The target is a BON domain-containing protein from Planctomycetota.

Target sequence: MSRRSSLDASRELRELIHGTLARSPHLAGKQLRIEMSEEGIVLKGVVRSYYQKQLAQETVRSIDGVERVRNELEVAWSR

Starting minibinder: SKKEEAKRLLKAIKKQMKKLKKLAKKKPKLKEVVEFFNSEEVQKGYTKALKGEVTDDQLEDLIQQLQLMKRLIKKAQ

Predicted starting complex, target first:
Amino acid sequence: MSRRSSLDASRELRELIHGTLARSPHLAGKQLRIEMSEEGIVLKGVVRSYYQKQLAQETVRSIDGVERVRNELEVAWSR
Amino acid sequence: SKKEEAKRLLKAIKKQMKKLKKLAKKKPKLKEVVEFFNSEEVQKGYTKALKGEVTDDQLEDLIQQLQLMKRLIKKAQ
Repeated sequence: MSRRSSLDASRELRELIHGTLARSPHLAGKQLRIEMSEEGIVLKGVVRSYYQKQLAQETVRSIDGVERVRNELEVAWSR
Repeated sequence: SKKEEAKRLLKAIKKQMKKLKKLAKKKPKLKEVVEFFNSEEVQKGYTKALKGEVTDDQLEDLIQQLQLMKRLIKKAQ
């Protein structure tokens, strides 16, 4: 069994999460970062509403292979 | 007024939260949605906004939150 599959799976998951967020109408092209940690996925960056913060978390949580999501997104209403 | 509208939206959201809490007993993902909205950060954020001049962005935030909750409830039923 190849150890490459474990490292490839982590990279593939991160790419899948980024692609999924980029395709979301309310989250596309925003300053969202994904950090992989031993405790799970950490979302960082700035969004413009609590709705977007919640949506980002729910979107990522729905992806196969994602078990825990820590939501560290900051909310800054534009005005 | 926008402040009155925001108060109505929050009341509607709380109504949906009661439905969501019942469904969340069997669905851990829904429990996290309830916990997110009830978190100190979110509650303080909306409370601070309501003390000041309520903006269109804040009203849109509340509208979209309500719609998200209704969608999640419908999907879970």

All structures and binding outcomes here are model predictions, not experimental findings.

What happens with threonine in place of the binder's Val33, tyrosine in place of Gly45 and methionine in place of Gln65? On the target, Val33 rests against Glu58, Gly45 grazes Tyr50 and Trp77, and Gln65 meets Tyr51. The variant scores above the start and becomes the reference, the design that subsequent mutations build on. Thr33 hydrogen-bonds to the target's Glu58, Tyr45 lies against its Tyr50 and Trp77, and Met65 spans its Tyr50 and Tyr51. Covering these aromatic rings plausibly helps, though this step cannot apportion the credit.

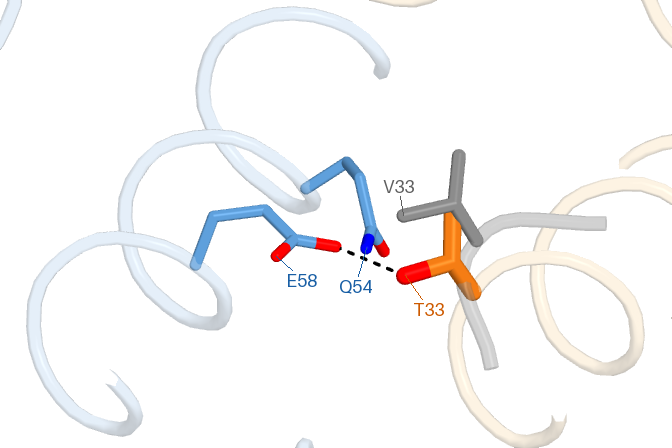
Threonine in place of Val33 near the target's Gln54 and Glu58, with the old side chain gray, the new one orange and target residues blue. The close-ups each come from a single predicted structure, whose polar contacts are dashed; the description keeps to bonds found in a majority of the models.

How about leucine in place of both Phe36 and Phe37, with methionine in place of Gln58? Phe36 covers the target's Tyr50, Lys53 and Gln54, while Phe37 meets its Gln54 and Gln58 its Trp77. This ranks lower than the reference. Leu37 keeps its contact, but Leu36 misses the target's Tyr50 and Met58 finds no steady partner, so thinner aromatic coverage may be the cost.

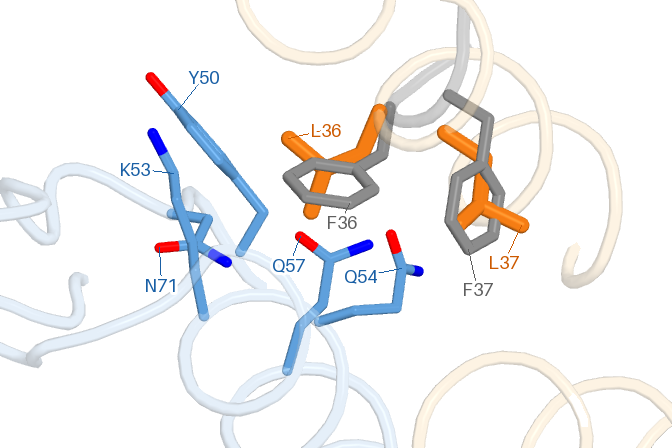
Leucines in place of Phe36 and Phe37, near the target's Tyr50, Lys53 and Gln54.

Does glutamate in place of Lys48 matter, when this third-helix lysine has no steady target contact? The variant scores far below the reference. Glu48 also stays clear, although the binder's Asp61 loses its packing and backbone hydrogen bond with the target's Tyr50. The contacts do not explain how that comes about.

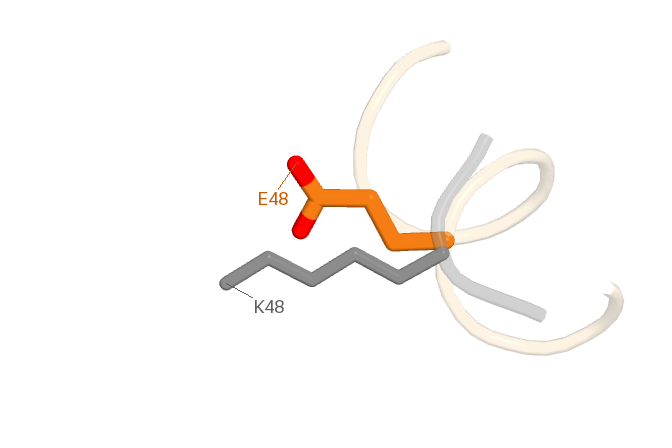
Glutamate in place of the binder's Lys48.

What about lysine in place of Glu32, leucine in place of Tyr45 and alanine in place of Asp61? Glu32 forms a salt bridge with the target's Arg61, and Tyr45 covers its Tyr50 and Trp77. Asp61 hydrogen-bonds to the target backbone at Tyr50 and Tyr51. The result is a much poorer predicted binder. It docks differently, with Leu45 and Ala61 against the target's Tyr51 and Lys32 against its Arg61. Losing the salt bridge and backbone bonds probably helps dislodge it.

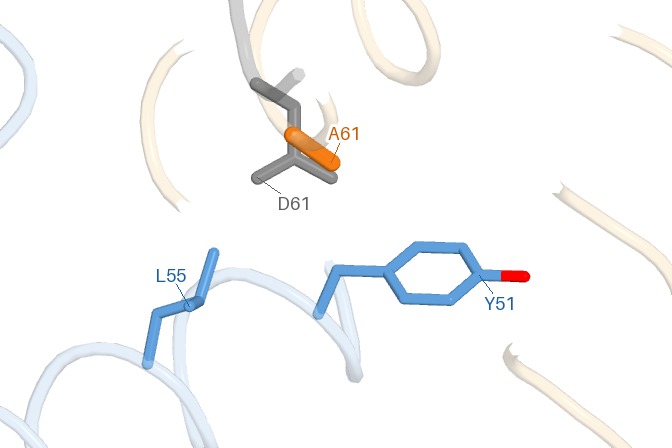
Alanine in place of Asp61 near the target's Tyr51 and Leu55, with the old binder overlaid on the new pose.

Is there room for tyrosine in place of Glu41, leucine in place of Val42 and phenylalanine in place of Asp57? Glu41 hydrogen-bonds to the target's Tyr50 and pairs with its Lys53. Val42 also meets that tyrosine, and Asp57 brushes the target's Trp77. The combination ranks lower. Tyr41 and Leu42 still touch the target's Tyr50, and Phe57 spreads over its Arg48, Ser49 and Trp77. Extra packing apparently cannot replace the glutamate's polar bonds.

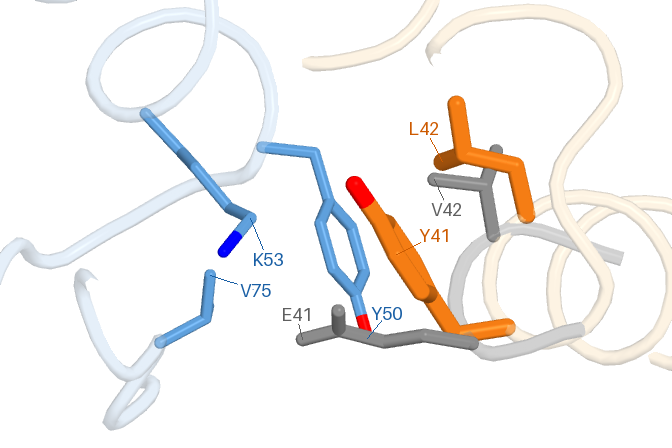
Tyrosine in place of Glu41 and leucine in place of Val42, near the target's Tyr50, Lys53 and Val75.

How does the binder take phenylalanine in place of Glu41, tryptophan in place of Gln64 and glutamate in place of Leu68? Glu41 holds the target's Tyr50 and Lys53, while the other two, on the fourth helix, lean on its Tyr51. It scores far below the reference. No reliable pose emerges, so any reason is tentative, but a charge is generally a poor substitute for leucine against an aromatic ring.

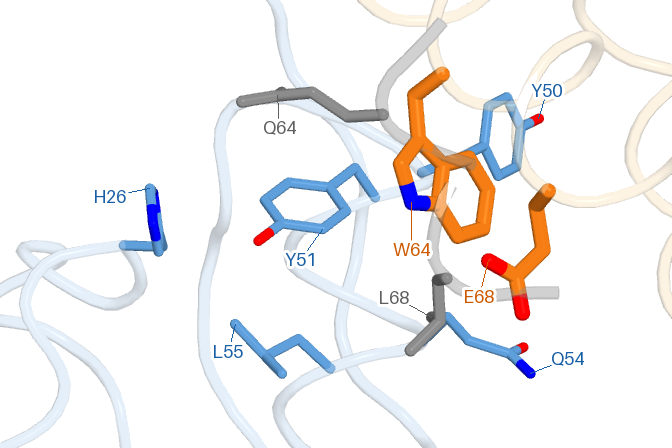
Tryptophan in place of Gln64 and glutamate in place of Leu68, near the target's Tyr51, Gln54 and Leu55.

What comes of alanine in place of Phe36, glutamate in place of Tyr45 and arginine in place of Asp61? All three original residues touch the target's Tyr50. This variant ranks much lower, and its placement is too uncertain to read contacts from. Removing two rings and a backbone-binding carboxylate probably dismantles the pocket around that tyrosine.

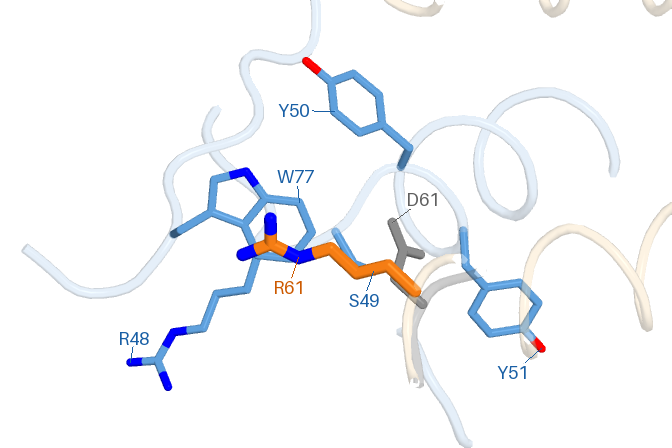
Arginine in place of Asp61 near the target's Ser49, Tyr50 and Tyr51, overlaid on the reference pose.

What does glutamine in place of Tyr45 do alone, where the ring meets the target's Tyr50 and Trp77? It makes a poorer predicted binder. Gln45 reaches the same partners, but the binder's Glu41 loses its hydrogen bond to that tyrosine and its Lys29 leaves the target's Arg61. A broad ring seems to suit this aromatic patch better than a flexible amide.

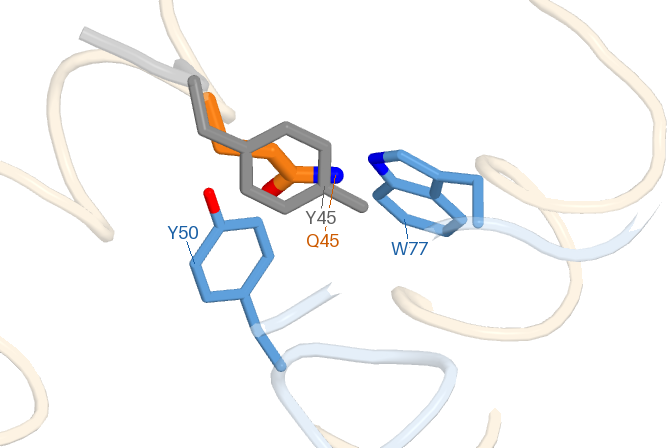
Glutamine in place of Tyr45, beside the target's Tyr50 and Trp77.

How do phenylalanine in place of Lys29, aspartate in place of Glu32 and lysine in place of Arg71 fare? Lys29 rests on the target's Arg61, Glu32 pairs with it, and Arg71 skims the target's Tyr51 and Leu55. The variant ranks about level, so the reference stays. Phe29 lies on the arginine, the shorter Asp32 loses the salt bridge, and Lys71 has no steady contact. Gains and losses may cancel.

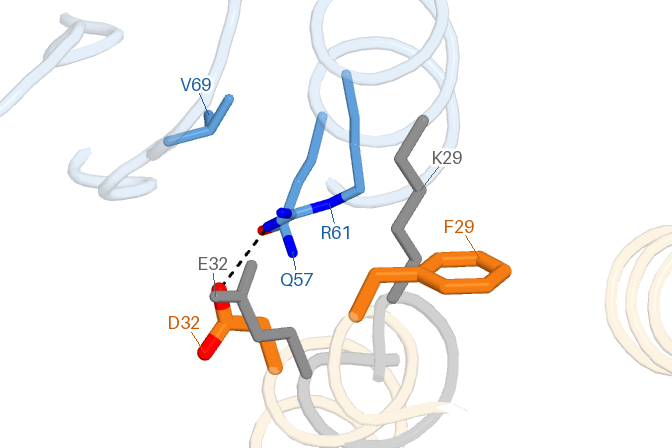
Phenylalanine in place of Lys29 and aspartate in place of Glu32, near the target's Gln57, Arg61 and Val69.

What if we put leucine in place of Phe36, alanine in place of Leu68 and lysine in place of Leu72? Phe36 reaches the target's Tyr50, Leu68 covers its Tyr51 and Gln54, and Leu72 meets its Glu58. The design falls far below the reference. Leu36 again misses Tyr50, Ala68 and Lys72 only graze their partners, and the binder's Thr33 loses its hydrogen bond. Hydrophobic bulk along this target helix appears important.

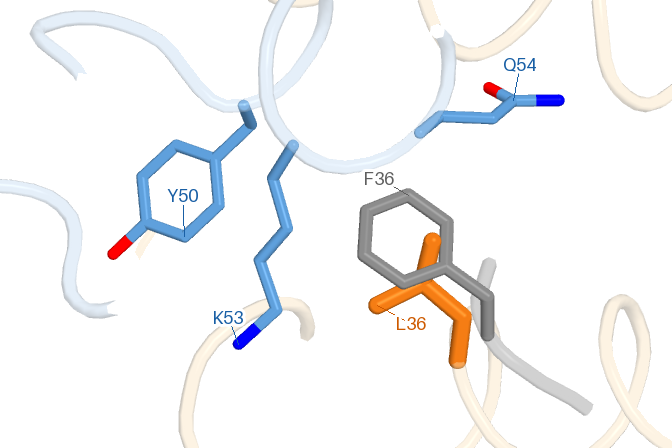
Leucine in place of Phe36, near the target's Tyr50, Lys53 and Gln54.

And phenylalanine in place of Glu41 by itself, at the contact with the target's Tyr50 and Lys53? This is a far poorer predicted binder. Phe41 touches the tyrosine but can make neither the hydrogen bond nor the salt bridge. The binder's Lys44 and Glu40 take over those roles, seemingly without making up the loss, and its Val42 slips off the tyrosine.

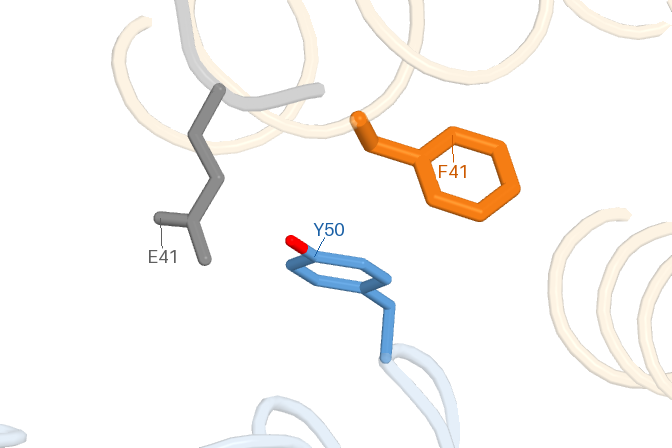
Phenylalanine in place of Glu41 beside the target's Tyr50, with the old binder overlaid on the new pose.

What follows from tyrosine in place of both Lys29 and Leu68, plus methionine in place of Gln58? On the target, Lys29 touches Arg61, Leu68 touches Tyr51 and Gln54, and Gln58 touches Trp77. The ranking hardly moves, and the mutations are dropped. Tyr68 adds hydrogen bonds to the target's Gln54 and Glu58, and Met58 keeps its contact. However, Tyr29 has no steady partner and the binder's Phe37 and Leu72 lose theirs, suggesting an even trade.

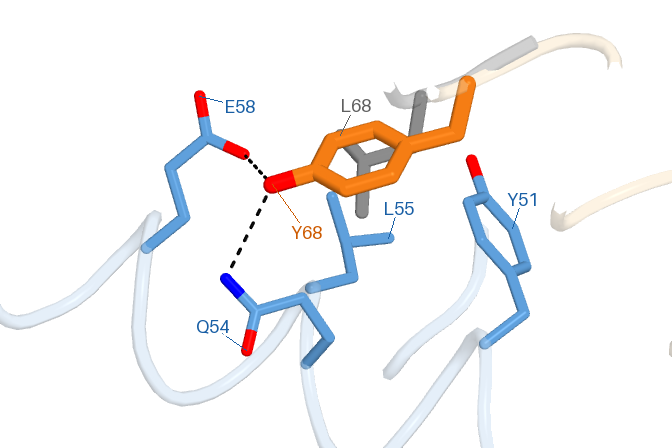
Tyrosine in place of Leu68, near the target's Tyr51, Gln54, Leu55 and Glu58.

Does tyrosine in place of Phe37, which lies against the target's Gln54, change anything? It scores above the reference and replaces it. Tyr37 keeps the same contact, while the backbone of the binder's Glu32 gains a hydrogen bond to the target's Gln57. The added hydroxyl makes no bond to the target, so it may act by subtly repositioning the second helix.

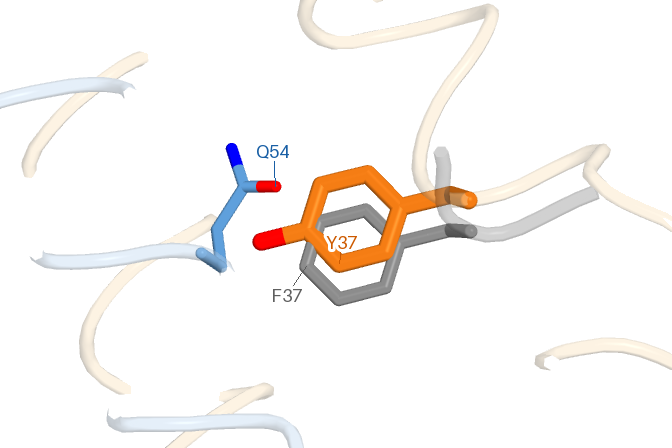
Tyrosine in place of Phe37, beside the target's Gln54.

What about glutamate in place of the binder's Lys51, which has no steady partner on the target? The variant ranks lower. Glu51 has none either, while the binder's Phe36 loses the target's Tyr50 and its Asp57 gains Trp77. Any effect is presumably indirect.

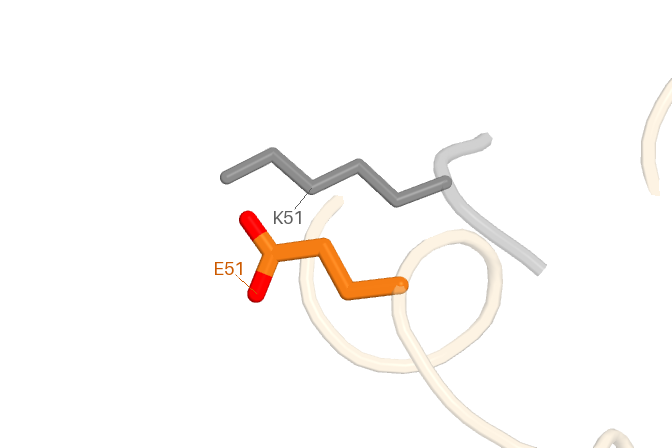
Glutamate in place of the binder's Lys51.

How about isoleucine in place of Leu10, arginine in place of Lys31 and glutamate in place of Lys48, all without steady target contacts? The design scores about the same and is set aside. The new side chains also stay clear of the target. Glu48 was costly alone in the earlier reference, so its effect seems to depend on context.

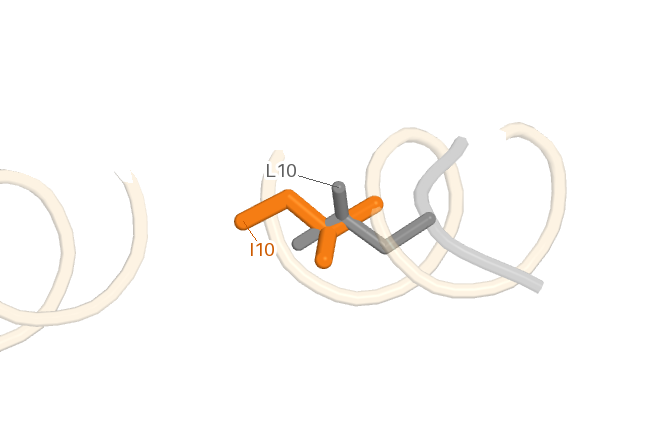
Isoleucine in place of the binder's Leu10.

Does arginine in place of Lys31, with no steady target contact, do anything alone? The ranking is essentially unchanged, and the reference stays. Arg31 keeps the charge and likewise finds no partner.

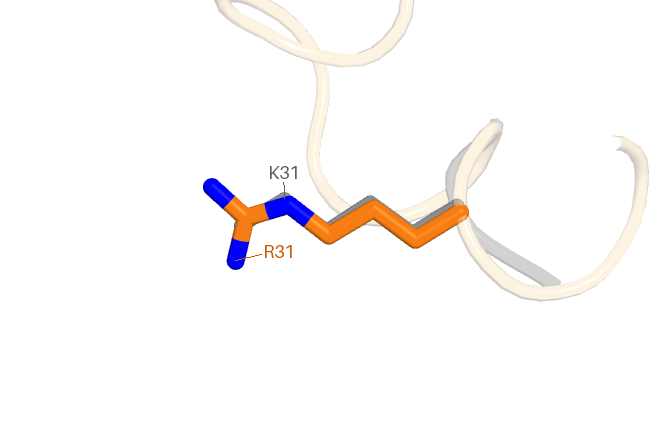
Arginine in place of the binder's Lys31.

What happens with phenylalanine in place of Lys29, arginine in place of Lys31 and glutamine in place of Met69? Lys29 now only brushes the target's Arg61, and the others have no steady target contact. This is a better predicted binder and becomes the reference. Phe29 lies against that arginine, Arg31 meets the target's Arg68 despite their like charges, and Gln69 stays clear. The binder's Glu32 adds a salt bridge to Arg68 and its Pro28 backbone hydrogen-bonds to Arg61, though Tyr37 leaves the target's Gln54. A closer fit around the arginines may explain the gain, but no single mutation can claim it.

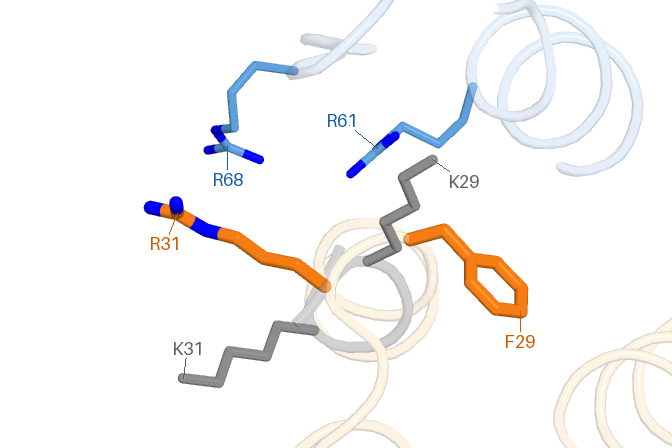
Phenylalanine in place of Lys29 and arginine in place of Lys31, near the target's Arg61 and Arg68.

That design is the best overall and ranks far higher than the start, with a confidently predicted interface. It carries Phe29, Arg31, Thr33, Tyr37, Tyr45, Met65 and Gln69.

Final sequence: SKKEEAKRLLKAIKKQMKKLKKLAKKKPFLRETVEFYNSEEVQKYYTKALKGEVTDDQLEDLIQMLQLQKRLIKKAQ

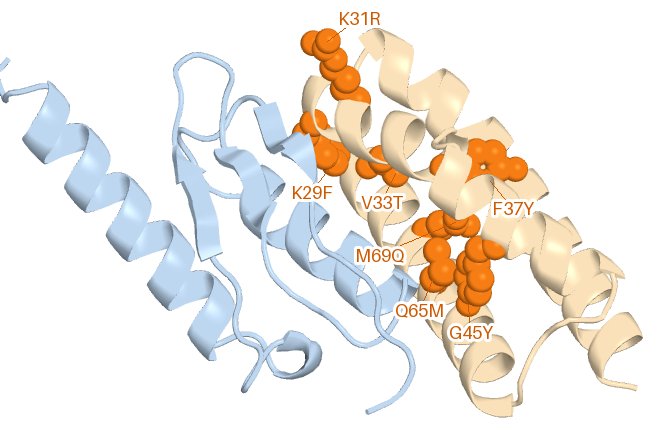
The final complex, with the target pale blue, the binder pale orange and side chains changed from the start as orange spheres.

The predictions favor a binder that surrounds the target's Tyr50, Tyr51 and Trp77. That means aromatic rings at binder positions 36 and 45, substantial nonpolar side chains at 65 and 68, glutamate at 41 for the target's Tyr50 and Lys53, and aspartate at 61 for the backbone nearby. Further along, they favor tyrosine at 37, Thr33 and Leu72 against the target's Glu58, and Phe29 and Glu32 facing its arginines. Single mutations support the choices at 37, 41 and 45, while the rest come from combinations and contacts. The predictions argue against trading Glu41 for a ring, shrinking the side chains that cover the target's tyrosines, and assuming that charge reversals outside the interface are harmless.